Designing a minibinder against a Streptomycetaceae sporulation protein

The site considered here on a Streptomycetaceae sporulation protein is a largely helical surface where glutamates alternate with small alanines. Burying a glutamate strips away its water, so a binder must supply polar partners or leave these charges exposed, while still fitting closely enough to pack.

Target: MKRGTAAYEAAQEAMAEILLERARNGDRPIQYGELSKLLEEQGHNVPAHSVEMDLLLADVSRQESPDRKKAMLSAMVVFKDPNKREPGAGFYRLAREEFARKGDNMTIWGKEMERLARDYRQG

Starting binder: MSVIELLKSLIKAFKIFFRLVDEIIEENKKKGKSPEETIKQIEKQLNAVIKRAKRIIRDIERELQ

In silico complex, binder last:
């Protein structure tokens, strides 16, 4: 699916819903494959390691933080590998380039997880 | 977000759904898929937009308190 199509926009809204609910509940980060499966169950074909997944994650973070001050929802999506249980390179690039986050990857991700709790957690 | 902005989001969700239905029908015609497959895809998207709408309505209720 391509950016600008209704299929893409529908997948973006579904992804935002999934990630917002998890952030509001204080749930653990979701793996790329788990997110892909949840989207597929709702009729959205978004392979876990695809350009579409990367684009959607960036657009969800932008959509939910128009002024770039709120936490990036894409911080909640991590690799399956227990030795690399963190977001992918696209997250860190977006964080540095558009959200003005600073530091090494672990500093950025750690602070973003704190921001997720501050900005979204309910209760 | 204000109640008016939440209502605008609700309208947007349904506008995306109607555009998506048009895209599903057109794409499935090109691929020769059965009407049953097309209806099943549309039903999945309808259920998803209803779920989204219920969340927006909960947000509106919170704002009205």
């Amino acid at each position: 699916m391509k950016r600008g199509t209704a299929a893409y926009e529908a997948a973006q809204e579904a992804m935002a819903e999934i990630l917002l609910e998890r952030a509001r509940n204080g749930d653990r980060p979701i793996q790329y494959g788990e997110l892909s499966k949840l989207l597929e169950e709702q009729g959205h074909n978004v392979p876990a390691h695809s350009v579409e997944m990367d684009l959607l994650l960036a657009d969800v973070s932008r959509q939910e933080s128009p002024d770039r001050k709120k936490a990036m929802l894409s911080a909640m999506v991590v690799f399956k590998d227990p030795n690399k249980r963190e977001p992918g390179a696209g997250f860190y690039r977006l964080a540095r380039e558009e959200f003005a986050r600073k530091g090494d990857n672990m500093t950025i991700w750690g602070k973003e997880m704190e921001r997720l709790a501050r900005d979204y957690r309910q209760g | 977000m204000s109640v008016i902005e939440l209502l605008k989001s609700l309208i947007k969700a349904f506008k995306i759904f109607f555009r998506l239905v048009d895209e599903i029908i057109e794409e499935n015609k090109k691929k020769g898929k059965s009407p049953e497959e097309t209806i099943k895809q549309i039903e999945k998207q309808l259920n998803a937009v209803i779920k989204r709408a219920k969340r927006i309505i909960r947000d509106i209720e919170r704002e009205l308190q």

All structures and outcomes come from a prediction model, with no experimental check. The starting binder has two helices and no reliably predicted placement on the target. Each candidate carries substitutions in the binder and is compared with the reference, the best design so far.

1. Q45E, A48S and R52Q, all in the second helix, are together predicted to be deleterious. They make the helix more acidic, which might suit an acidic surface poorly, but neither design docks convincingly enough to test that idea.

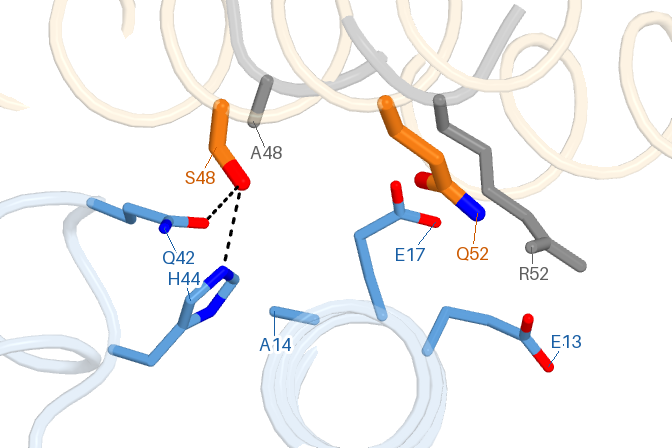
R52Q and A48S with target E13, E17 and Q42, showing old side chains in gray, new ones in orange and target residues in blue. Only one of the repeated predictions is pictured each time, with dashes for its possible hydrogen bonds; the text counts only contacts that most of the models share.

2. The combination of R52V, R55W and R62Q is computed to be unfavorable. The second helix gives up arginines for hydrophobic or neutral side chains, and its placement remains too uncertain to interpret.

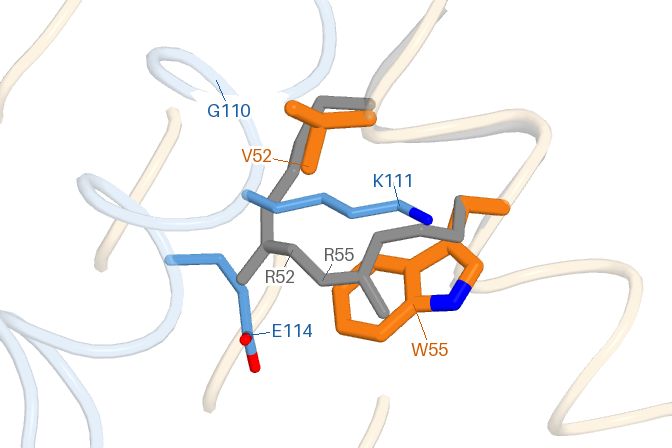
R52V and R55W with target G110, K111 and E114, the old binder laid onto the new pose.

3. With R19N in the first helix and R55L in the second, the binder is expected to be weaker. Positive charge is again removed, and again there are no dependable contacts to explain the result.

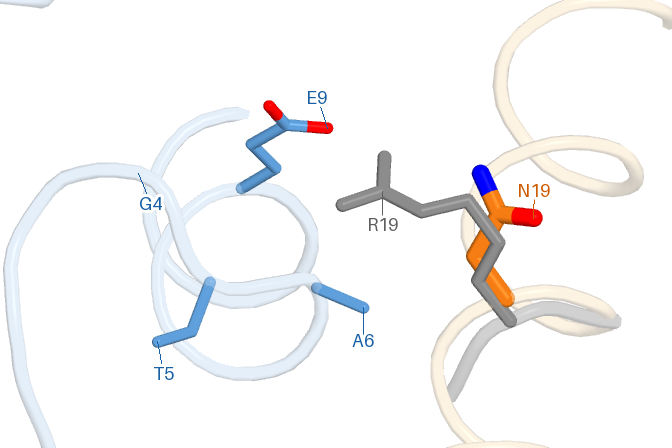
R19N with target G4, T5, A6 and E9.

4. L20H and Q45L are jointly predicted to be damaging. The first helix gains a polar ring and the second a hydrophobic side chain, but the binder still finds no clear position. The starting design remains the reference.

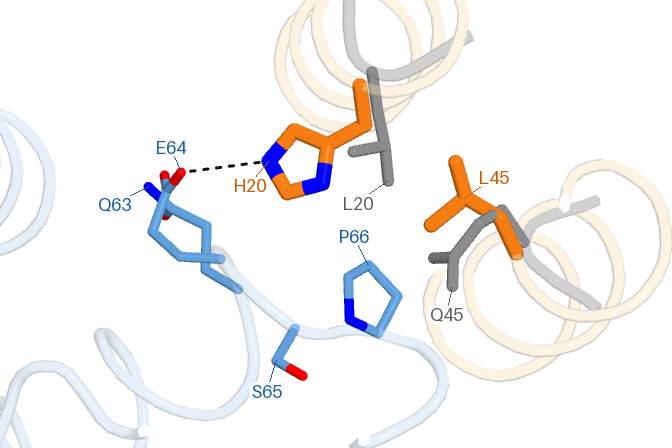
L20H and Q45L with target Q63, E64 and P66, the old binder laid onto the new pose.

5. A13S, in the first helix, is predicted to be highly beneficial. The binder now takes up a defined position, with S13 hydrogen bonding to target E13. Serine is barely larger than alanine, so it probably gives the carboxylate a partner without holding the helices apart. This candidate becomes the reference.

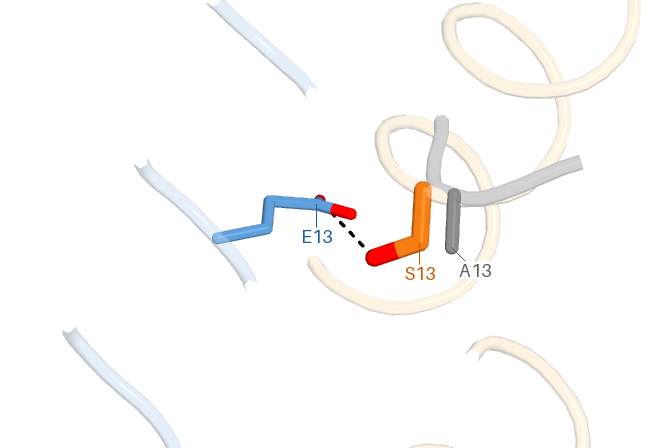
A13S with target E13.

6. I16R in the first helix and R62K in the second make the modelled interaction much weaker. In the reference, I16 packs against target E9, A10 and E13, while R62 touches and hydrogen bonds to target Q122. The candidate has no reliable placement, and either substitution could be responsible.

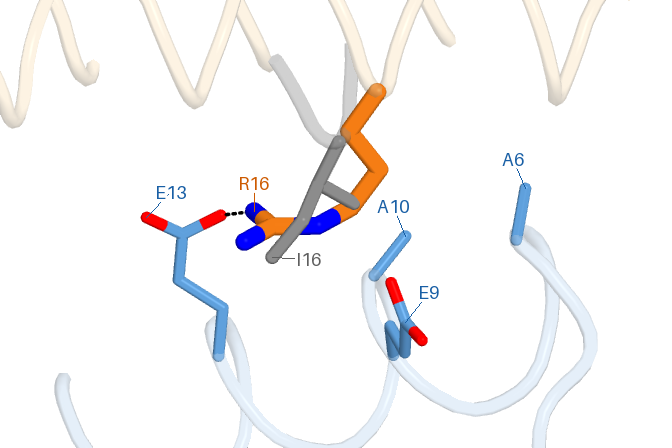
I16R with target A6, E9, A10 and E13.

7. A48Q is computed to be favorable. Alanine at this second-helix position only grazes target Q42, whereas the longer glutamine packs against it. The added reach seems to fill a gap with a group suited to polar surroundings, and Q48 joins S13 in the reference.

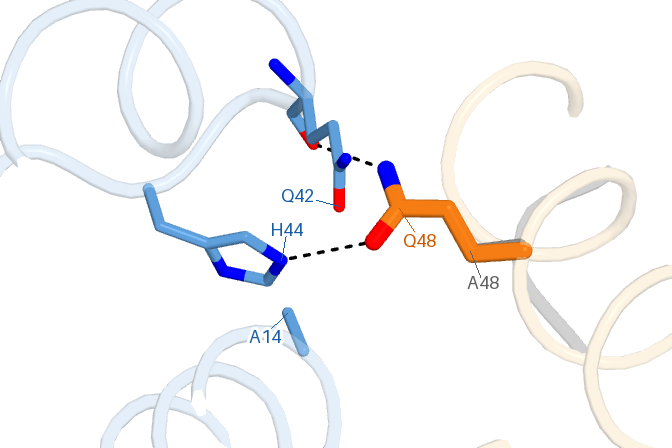
A48Q with target A14, Q42 and H44.

8. Q48V, at the same position, is predicted to be deleterious. Valine still packs against target Q42, but elsewhere binder I16 loses contact with target E13, and binder D59 loses its salt bridge to target R24. A short, branched side chain may seat the binder differently, so Q48 stays.

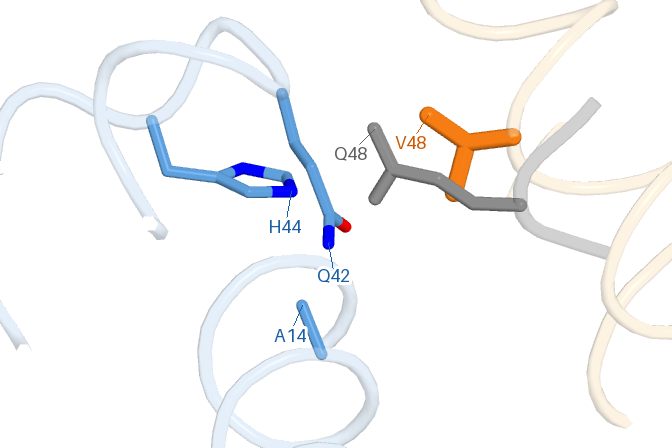
Q48V with target A14, Q42 and H44.

9. S13R, I16K and E23N, all on the first helix, are expected to give a far weaker binder. They replace the serine bonded to target E13, the well-packed isoleucine, and a glutamate that hydrogen bonds to the backbone of target A6 and A7. No trustworthy docking remains. Adding positive charge is evidently not enough, although the individual effects cannot be separated.

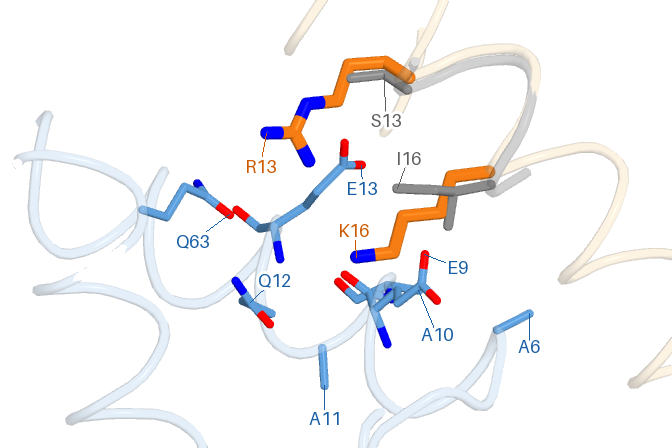
I16K and S13R with target E9, A10 and E13, the variant laid onto the earlier design's pose.

10. The modelled interaction gets weaker with L20W. This first-helix leucine rests on target A6 and A7, while tryptophan lies against target A10 and H44 and the binder shifts. New contacts form around target E41, Q42 and G43, but binder S13 loses its hydrogen bond and binder I16 some of its packing. The large ring appears to displace the helix.

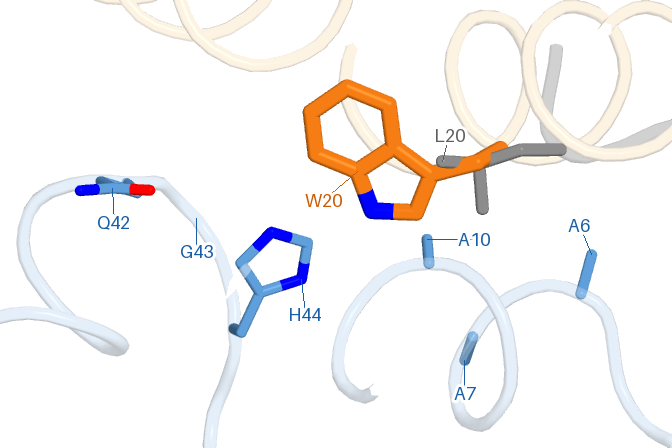
L20W with target A6, A7, A10 and H44.

11. S13Y is predicted to be damaging. Tyrosine packs against target E13 without making serine's hydrogen bond. Binder K12 gains a salt bridge to that glutamate, but binder R52 loses its own, and binder D59 parts from target R24. The hydroxyl probably needs to sit close to the backbone, so serine is retained.

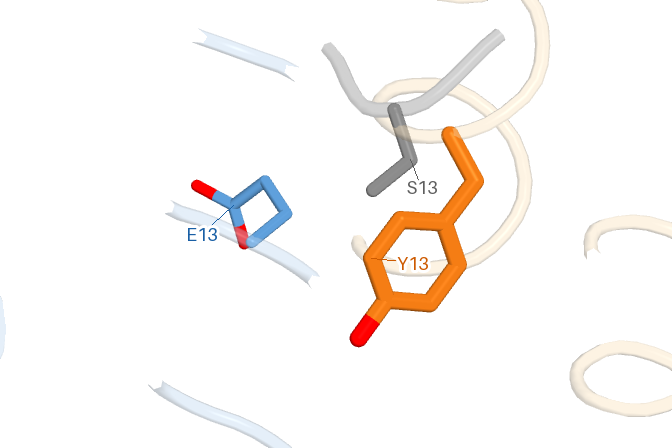
S13Y with target E13.

12. Together, Q45S and Q48L are computed to be strongly unfavorable. Both second-helix glutamines engage target Q42, with Q45 hydrogen bonding to its backbone and Q48 packing against it. Without them the binder has no settled position, which suggests that at least one helps to anchor it.

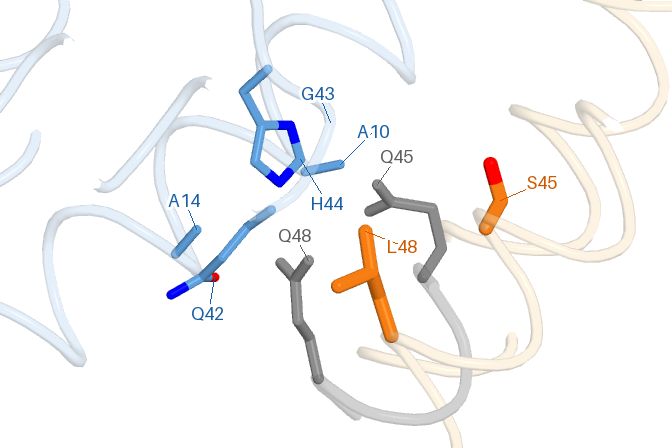
Q48L and Q45S with target Q42, G43 and H44.

13. I16W is predicted to be severely deleterious. Isoleucine fits against target E9, A10 and E13, whereas with tryptophan the docking becomes unreliable. Since the candidates with arginine and lysine here also fare badly, this spot likely needs a hydrophobic side chain of moderate size.

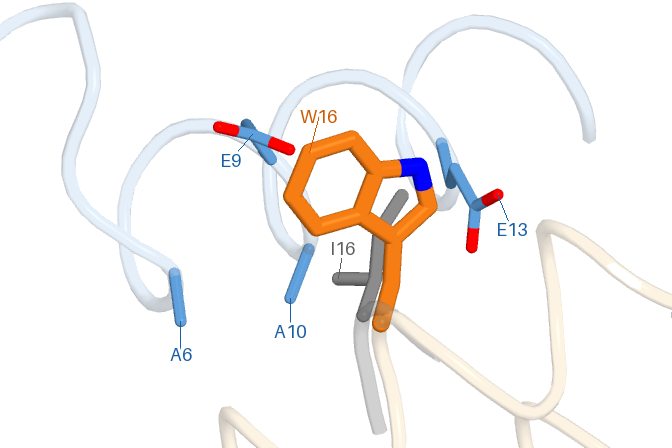
I16W with target E9, A10 and E13, the variant laid onto the earlier design's pose.

14. K44L and V49L, both in the second helix, are predicted to be advantageous. Leucine 44 packs against target Q42 as lysine did, and position 49 has no persistent target contact in either design. The salt bridge from binder D59 to target R24 is lost, so the contacts do not explain the gain. Leucine's preference for helices might contribute, and both substitutions enter the reference.

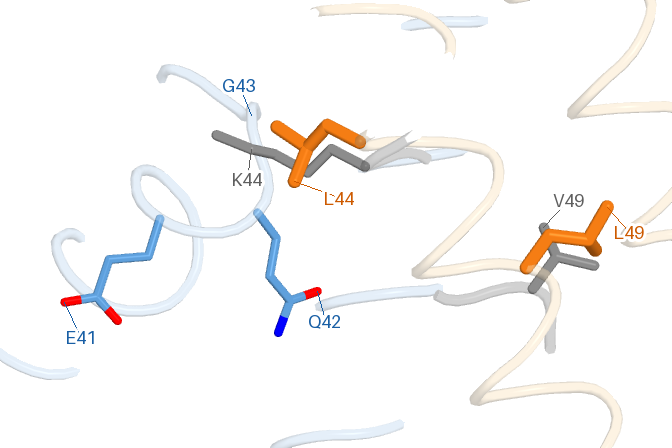
K44L and V49L with target E41, Q42 and G43.

15. With S9M and R19Q in the first helix, the modelled interaction gets stronger. Methionine brushes target Q63 and E64, where serine made no lasting contact. Glutamine only skims target A6, giving up arginine's salt bridge to target E9 and hydrogen bond to the target G4 backbone. Binder E23 also leaves target A6 and A7. In exchange, binder Q48 hydrogen bonds to target H44 and the Q42 backbone, and binder K51 pairs with target E21. Closer engagement of the second helix may outweigh the losses, and both substitutions are carried forward.

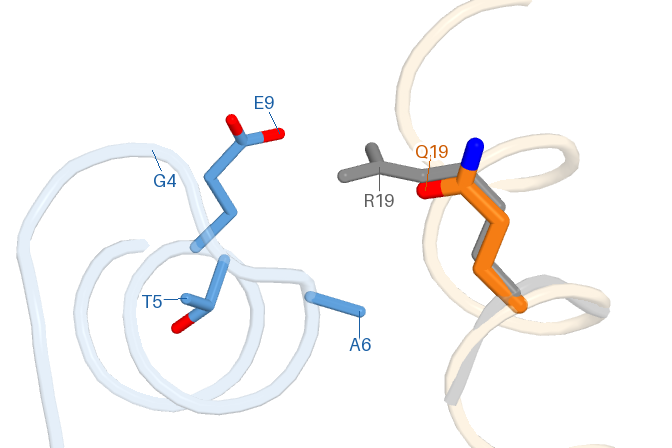
R19Q with target G4, A6 and E9.

16. E5Q, L46K and R62N are expected to produce a stronger binder. Q5, in the first helix, makes a faint new contact with target P66, while position 46 in the second has no consistent target contact before or after. Further along that helix, R62 packed against target Q122 but lay near the like-charged target R24, and asparagine contacts neither. Relief of that repulsion is a plausible contribution, though not an isolated one. All three join the reference.

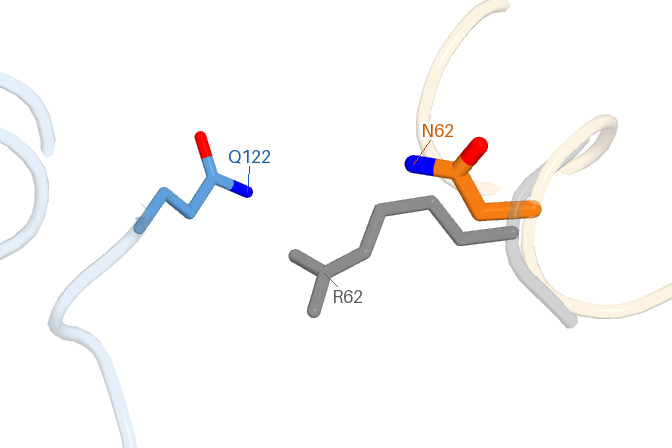
R62N with target Q122.

17. R52N, in the second helix, is predicted to be very damaging. Arginine packs against target E13 and E17 and forms salt bridges with both, whereas the short, neutral asparagine only hydrogen bonds to target E13. Binder Q48, K51 and R55 gain some packing, but binder M1 and M9 lose their contacts around target Q63, E64 and P66. Both reach and charge appear to matter, and R52 stays.

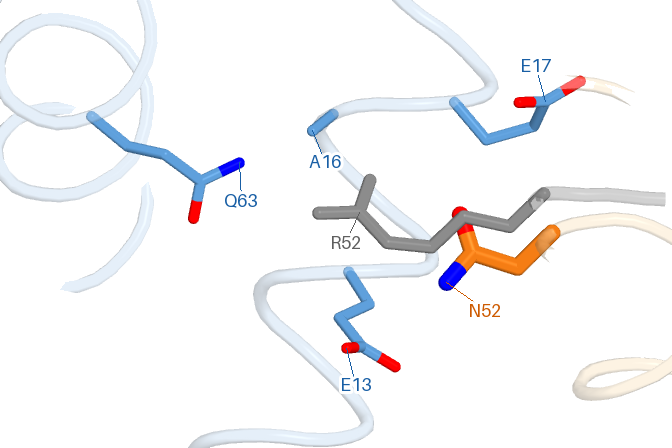
R52N with target E13, A16, E17 and Q63.

The best design is candidate 16, which carries E5Q, S9M, A13S, R19Q, K44L, L46K, A48Q, V49L and R62N. It is predicted to be a far stronger binder than the starting design, with a confidently modelled interface.

Final binder: MSVIQLLKMLIKSFKIFFQLVDEIIEENKKKGKSPEETIKQIELQKNQLIKRAKRIIRDIENELQ

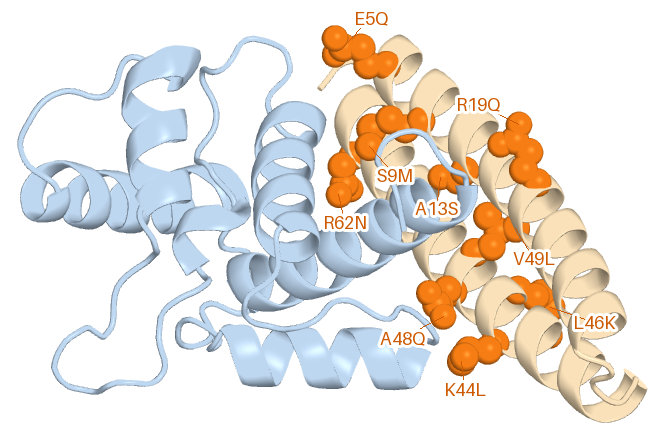
The final complex, with the target in pale blue, the binder in pale orange and side chains that differ from the start as orange spheres.

On the binder's first helix, the predictions favor a close fit: a small hydrogen-bonding serine at 13 for target E13, and medium-sized aliphatic side chains at 16 and 20 over target A6, A7 and A10. Binder M1 and M9 extend the packing toward target Q63, E64 and P66, though neither is tested alone.

On the second helix, they favor long polar side chains. Binder Q45 and Q48 hydrogen bond to the backbone of target Q42, with Q48 also reaching target H44 and L44 packing alongside. Binder R52 spans target E13 and E17. It is supported by salt bridges from binder K51 to target E21, binder R55 to target E17, and binder D59 to target R24, which is present again in the final model.

The predictions disfavor bulky aromatics at binder positions 13, 16 and 20, valine at 48, and a short neutral residue at 52. More tentatively, they argue against positive charge at 16, or at 62 near target R24. Charge appears most useful where it reaches a specific partner and leaves the close packing intact.